Student: What is the target, and where does the binder sit?

Tutor: It is amicyanin from Rhodospirillales bacterium TMPK1, possibly just one domain. The binder, a nanobody, sits against a patch of strands and loops that mixes charged and hydrophobic side chains. All structures and effects here are computed, with outcomes judged from interface scores rather than experiments.

Student: The target sequence is: MNVKRRTLLLAGAALVAGAATSKAADDTSGDKQVVVIDNHAYLPPDLEVKVGTVVQWVNQDGDEHDVTENKKAFRSPILDKGEEWKRLFDQPGTVEYYCSLHPHMIGKIRVV

The starting nanobody, numbered sequentially rather than by an antibody scheme, is: QVQLQESGGGLVQAGGSLRLSCTASGRTFSTYSMGWFRQAPGKDREFVAAIYWNGGSTDNAGSVKGRFTISRDNAKNTVYLQMNSLKPEDTAVYYCAADRVDLTFLERFVDYWGQGTQVTVSS

Co-folded model of the target and the binder:
Amino acid sequence: MNVKRRTLLLAGAALVAGAATSKAADDTSGDKQVVVIDNHAYLPPDLEVKVGTVVQWVNQDGDEHDVTENKKAFRSPILDKGEEWKRLFDQPGTVEYYCSLHPHMIGKIRVV
Amino acid sequence: QVQLQESGGGLVQAGGSLRLSCTASGRTFSTYSMGWFRQAPGKDREFVAAIYWNGGSTDNAGSVKGRFTISRDNAKNTVYLQMNSLKPEDTAVYYCAADRVDLTFLERFVDYWGQGTQVTVSS
């Protein structure tokens, strides 16, 4: 669901374990990685990231594009040239996606 | 560029209610997820609530769950925070935030911030 589940976990007073209202631990895994959309392709088309990485897609192509997960677990808005969209990847596994306007455009995020 | 303007802050007695508004100008509001953060004196800014662009799913910090409700009106480019059952601990500057995300509002990656509106809850 979201980064703050908890513990943070929850600085807001989440109440797990007797450390309930404790400060959340620092999140040192908040790196950002960029995927460029250009020439009807995601660049890189296969990106490995650590758990906790934010991936940002930036459309530099003249056509509209989006980022749609194969089973529709998520979908970005339509991105015009110069627009961007970000998503946190906080679960290990492989995420496959495509552009709903150009289904031959395929990408992959491997979360380790 | 998006500009955000908060309003509706003020002084209220404990147990009372306030509604904050944040109006966006600039690019298309409907493709932004919107959120509220707050900062009490001497403390780090903390997440309060978010409403996401794609159908308006919401998320609330545990400390305000059941008391605060976030909503949006895309026709007016406005997000609202209805704050009920206010406590002195809710005293803070409340900041509106906008970002192009679908599930998680991370403070360090927020695209746009408002200037903040003070909420003071007296006991």

What does F105→Y in CDR3 do?

Tutor: It is inferior by the score. F105 has no steady contact with the target, and with tyrosine the complex cannot be placed reliably. The contacts don't explain why one added hydroxyl matters.

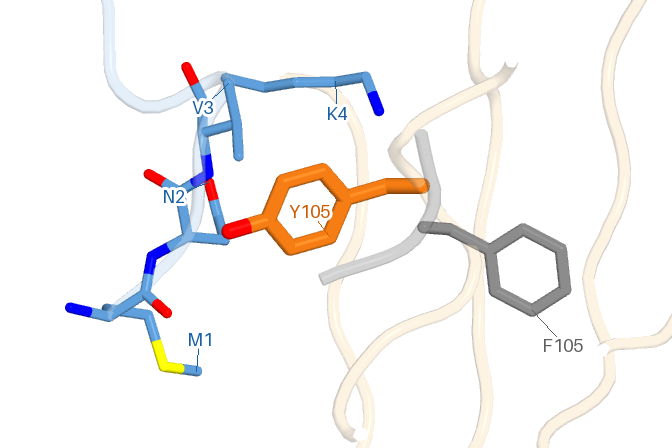
F105→Y near target M1, N2, V3 and K4, with the old side chain gray, the new one orange and target residues blue. In every panel, a dashed line is a polar contact in that particular model; some don't hold up in repeat predictions, and the text doesn't count them.

Student: And F109→G, in the same loop?

Tutor: That is expected to reduce affinity. The phenylalanine rests against target K32, V54 and K86, whereas the glycine candidate has no dependable pose. The ring probably covers the valine and the greasy stems of both lysines, which glycine cannot do.

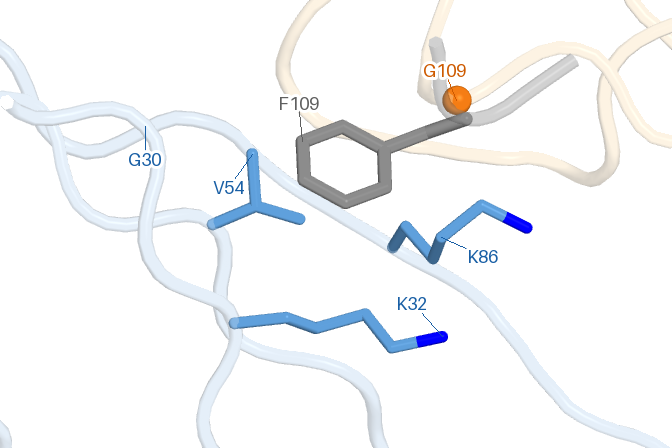
F109→G with target G30, K32, V54 and K86.

Student: What about T28→K in CDR1?

Tutor: This candidate is superior by the score and becomes the parent sequence, on which the next mutations are made. Threonine makes no lasting contact, but lysine forms salt bridges with target D80 and E83 and lies against E83. Its length and positive charge seem to suit this acidic pair. The pose shifts, and binder V101 loses contact with target K86.

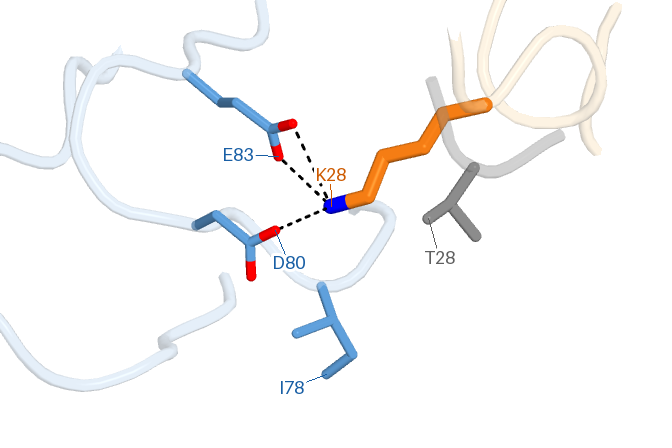
T28→K with target I78, D80 and E83.

Student: How does S57→A/R100→T fare?

Tutor: It is inferior by the score. Position 57, in CDR2, stays out of contact. R100, in CDR3, packs against target E83 and W85, forms a salt bridge with E83 and shares a backbone hydrogen bond with K86. Threonine keeps that backbone bond, touches E84 and hydrogen-bonds to E84 and K86. In the shifted pose, binder Y52 and W53 also bond to the backbone of target R75. These gains apparently don't replace the arginine's contacts, though neither mutation is isolated.

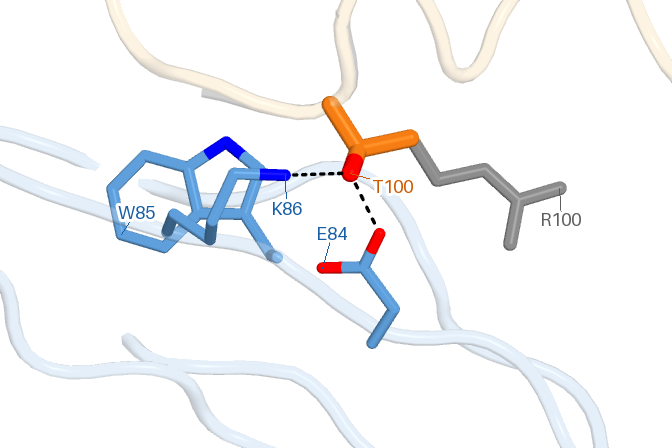
R100→T with target E84, W85 and K86.

Student: And R100→E alone?

Tutor: It is expected to reduce affinity sharply, and no reliable pose emerges. The reversed charge would remove the salt bridge and put a carboxylate beside target E83 and E84, where repulsion is likely.

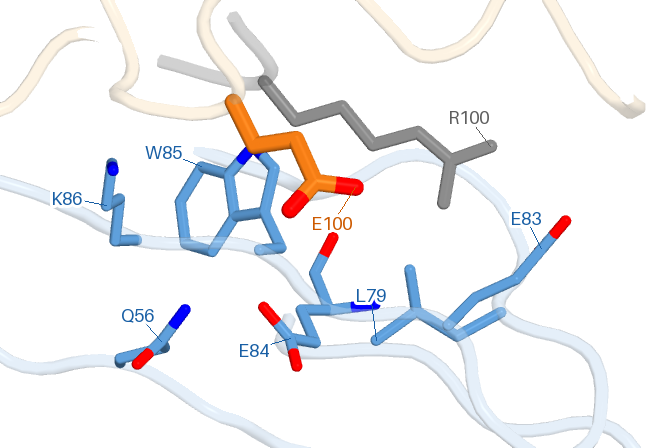
R100→E with target E83, E84, W85 and K86.

Student: What does S57→T do?

Tutor: The score is essentially unchanged, so the parent sequence stays. Neither side chain holds a contact with the target. The pose moves, bringing binder F47 against target A24 and V101 back against K86, without evident benefit.

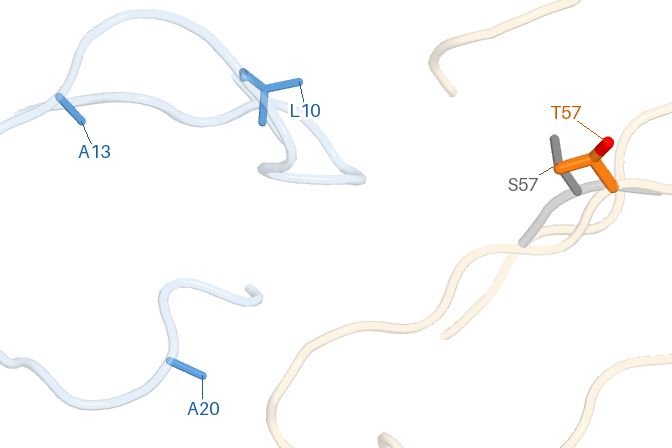
S57→T near target L10, A13 and A20.

Student: What of T58→V/R100→N?

Tutor: That pair is far inferior by the score, with an uncertain pose. T58, in CDR2, has no steady contact to lose, while asparagine lacks the reach and charge that R100 offers target E83. I suspect position 100, but the two effects can't be separated.

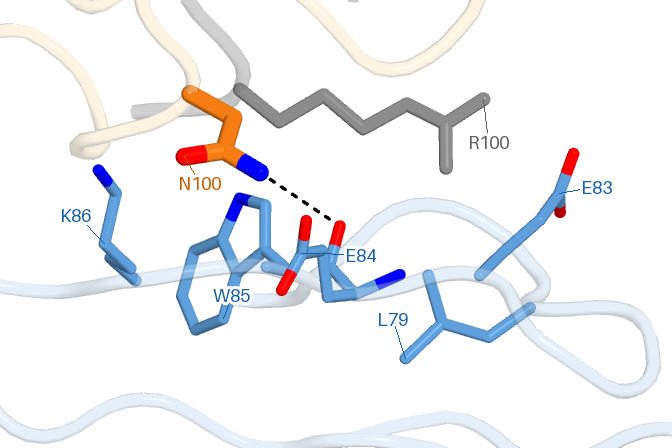
R100→N with target L79, E83, W85 and K86.

Student: How about T31→I in CDR1?

Tutor: A large reduction in affinity is expected. Threonine nestles against target P77, and the isoleucine candidate finds no trustworthy pose. Although proline is a nonpolar partner, the space may be too tight, or the hydroxyl may be useful in a way the contacts don't show.

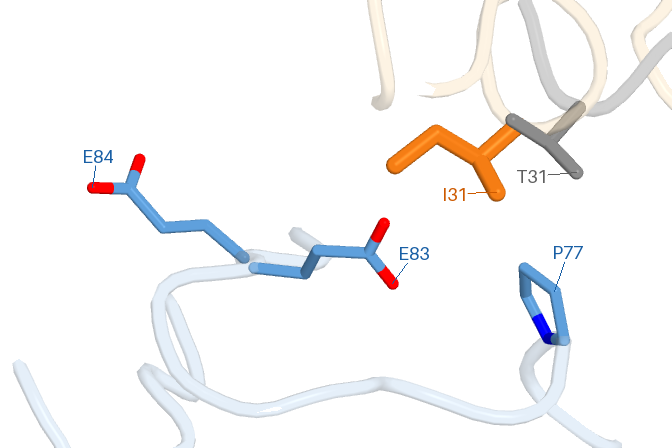
T31→I with target P77, E83 and E84.

Student: And F109→A?

Tutor: By the score, it is inferior. Where the ring spans target K32, V54 and K86, alanine only grazes K86. The shifted pose relieves the like-charge approach of binder D99 to target E84, but that apparently doesn't compensate. As with glycine, the side chain seems too small.

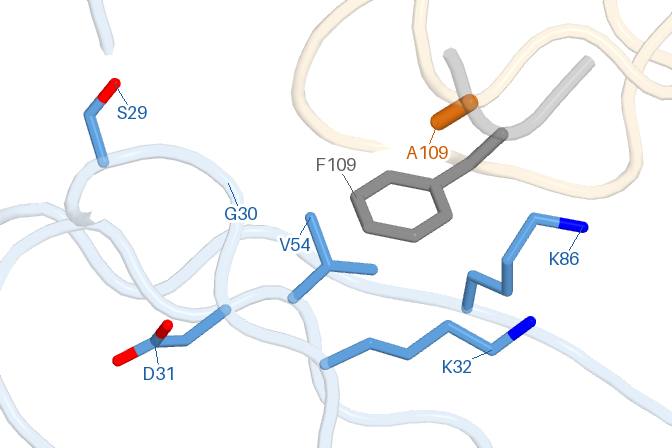
F109→A with target K32, V54 and K86.

Student: What happens with S57→H?

Tutor: Expected affinity stays about the same, and the mutation is not kept. Histidine, like serine, makes no steady contact, although binder V101 regains target K86 as the pose shifts. The position seems tolerant because it lies outside the interface.

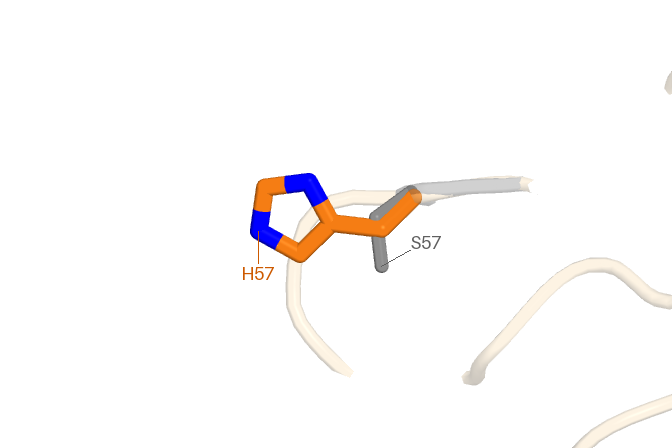
S57→H, with no target residue close enough to be drawn.

Student: What about L103→F/F105→Y in CDR3?

Tutor: The candidate is inferior by the score and its pose is unresolved. In the parent sequence, L103 just brushes target R87, and F105 has no stable partner. F105→Y is already unfavorable alone in the starting nanobody, so this says little about phenylalanine at 103.

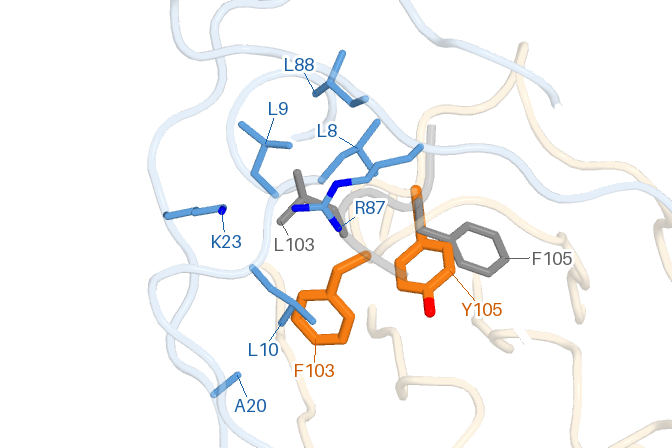
L103→F/F105→Y with nearby target residues including R87 and L88.

Student: And R100→L/L103→V?

Tutor: These are expected to reduce affinity greatly, and the complex has no convincing pose. Leucine is hydrophobic but cannot pair with target E83 as arginine does, while valine shortens a side chain that hardly reaches R87. The lost charge fits the other results at 100, though valine may contribute.

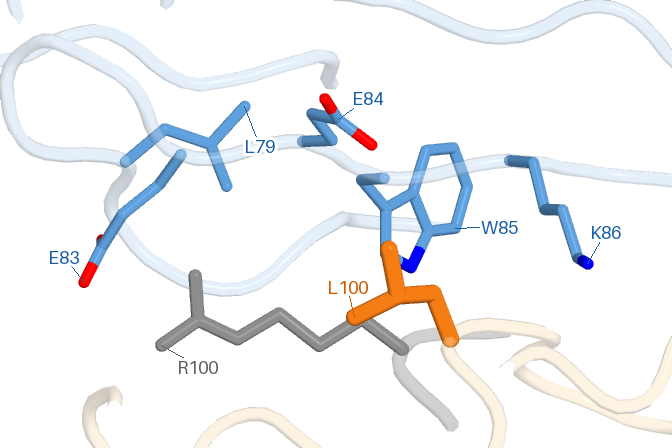
R100→L with target L79, E83, W85 and K86.

Student: What does R108→A in CDR3 do?

Tutor: It is about level by the score, so the parent sequence stands. The arginine, which pairs with target D27 in the starting complex, here hydrogen-bonds to the backbone of G30. Alanine only skims target S29 in a shifted pose, suggesting that this bond is dispensable.

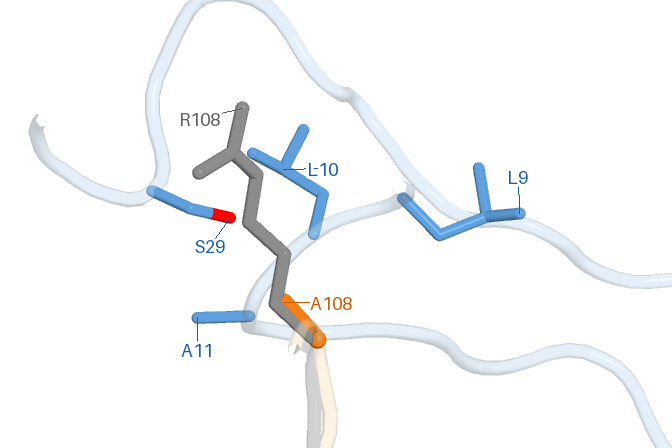
R108→A with target L9, L10, A11 and S29.

Student: How does D102→W/R108→Q compare?

Tutor: It is much inferior by the score, with no credible pose. D102, in CDR3, lies against target W85 and forms a salt bridge with R87, whereas tryptophan is bulky and uncharged. R108's bond to target G30 may go too, but since alanine is tolerated there, position 102 is the likelier cause.

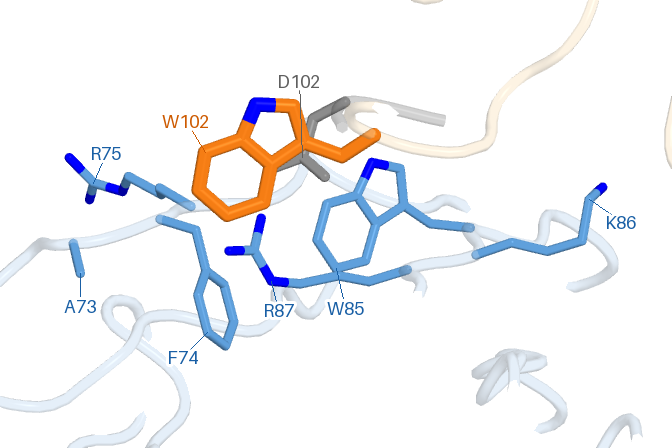
D102→W with target F74, R75, W85 and R87.

Student: And D102→K by itself?

Tutor: Expected affinity is greatly reduced, and again the nanobody cannot be placed with confidence. Lysine would face target R87 with the same charge, plausibly turning the aspartate's attraction into repulsion.

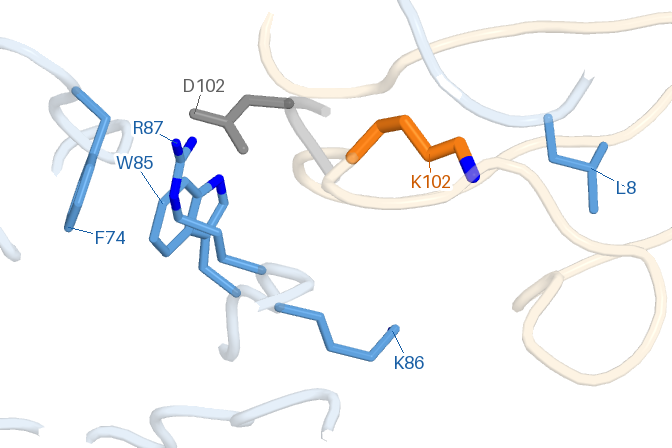
D102→K with target F74, W85, K86 and R87.

Student: What about L103→R?

Tutor: It is expected to enhance affinity, and it joins K28 in the parent sequence. Leucine scarcely meets target R87. Arginine packs along it, hydrogen-bonds to the backbone of L88 and reaches D90 for a salt bridge. These gains seem to outweigh having two positive charges close together. The pose also adjusts, restoring binder V101 against target K86.

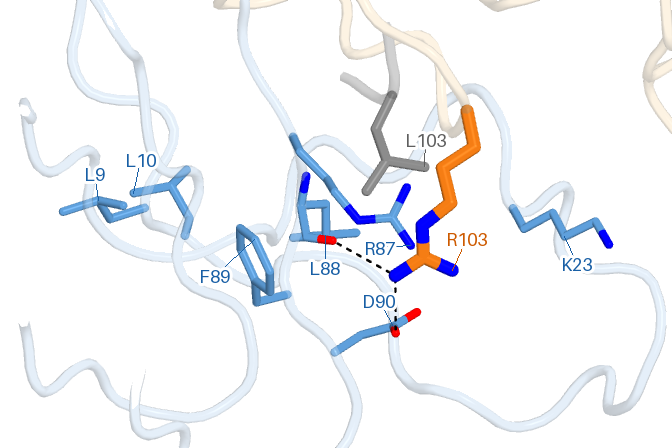
L103→R with target R87, L88, F89 and D90.

Student: How does W53→Y/R108→K do?

Tutor: It is far superior by the score, and both mutations are carried forward. W53, in CDR2, rests on target S76 and P77. In the shifted pose, tyrosine packs against P77 and W85 and hydrogen-bonds to W85 and the backbone of R75, so it offers both a ring and polar bonds. K108 loses the arginine's bond to target G30 and holds no steady contact. That points toward the tyrosine, although no candidate isolates it.

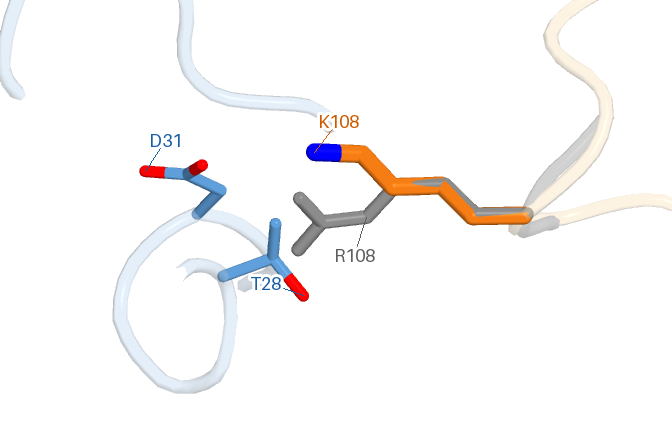
R108→K with target T28 and D31.

Student: And V101→E/R103→F?

Tutor: A steep reduction in affinity is expected, and the pose becomes unreliable. V101 packs against target K86, and glutamate, despite its complementary charge, may fit that nonpolar contact poorly. Phenylalanine cannot keep R103's salt bridge with target D90. Either mutation, or both, could be responsible.

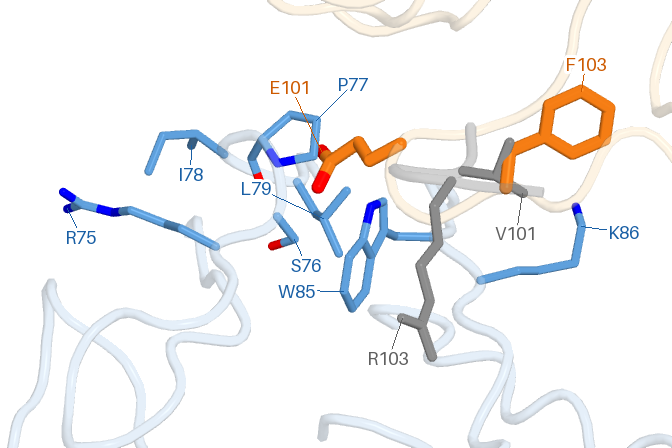
V101→E/R103→F with nearby target residues including P77, W85 and K86.

Student: What about F105→I/F109→Y?

Tutor: This candidate is superior by the score and becomes the parent sequence. Position 105 has no steady contact before or after. Y109 keeps the ring's packing against target K32, V54 and K86, and adds a hydrogen bond to the backbone of G30 and one from its own backbone to K86. As the pose shifts, binder R27 loses a salt bridge with target D80, and R100 leaves W85. The new bonds are a plausible source of the gain, but the isoleucine's share is unknown.

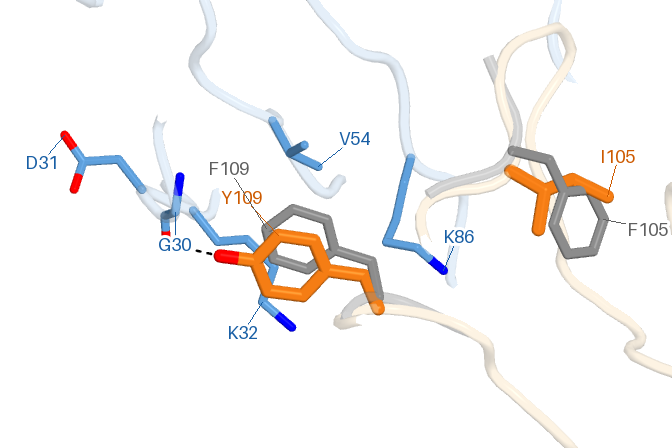
F105→I/F109→Y with target G30, D31, K32, V54 and K86.

Student: Which design is best overall?

Tutor: That one, carrying T28→K/W53→Y/L103→R/F105→I/R108→K/F109→Y. It is far superior to the start by the score and has a confidently predicted interface, though real binding is unknown.

Its sequence is: QVQLQESGGGLVQAGGSLRLSCTASGRKFSTYSMGWFRQAPGKDREFVAAIYYNGGSTDNAGSVKGRFTISRDNAKNTVYLQMNSLKPEDTAVYYCAADRVDRTILEKYVDYWGQGTQVTVSS

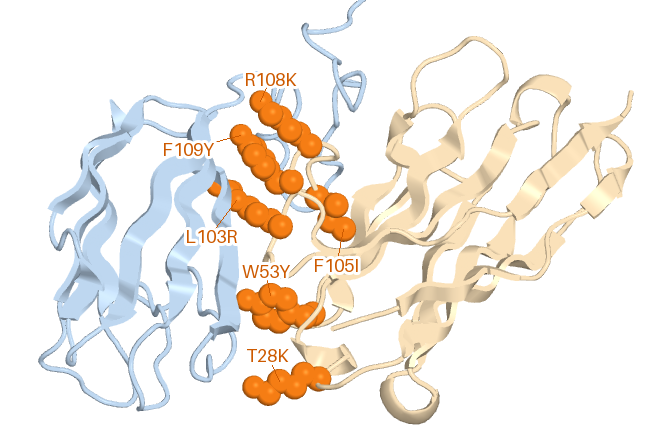
The whole final complex, with the target pale blue, the binder pale orange and side chains that differ from the start as orange spheres.

Student: So what does this target want from a binder?

Tutor: The predictions favor a CDR3 that meets the target's strand around K86 with a backbone hydrogen bond and matched charges. Binder R100 pairs with target E83, D102 with R87, and R103 with D90, while D99 and D111 pair with K86. From CDR1, K28 reaches target D80 and E83.

They also favor a small threonine at 31 against target P77, and an aromatic ring at 109 over K32, V54 and K86. The best design has tyrosines at 53 and 109, which combine packing with hydrogen bonds, though each arrives with another mutation. Position 57 tolerates threonine and histidine, and 108 tolerates alanine, with no predicted gain.

The predictions argue against replacing R100 or D102, especially with the opposite charge, as well as against shrinking 109, isoleucine at 31 and tyrosine at 105.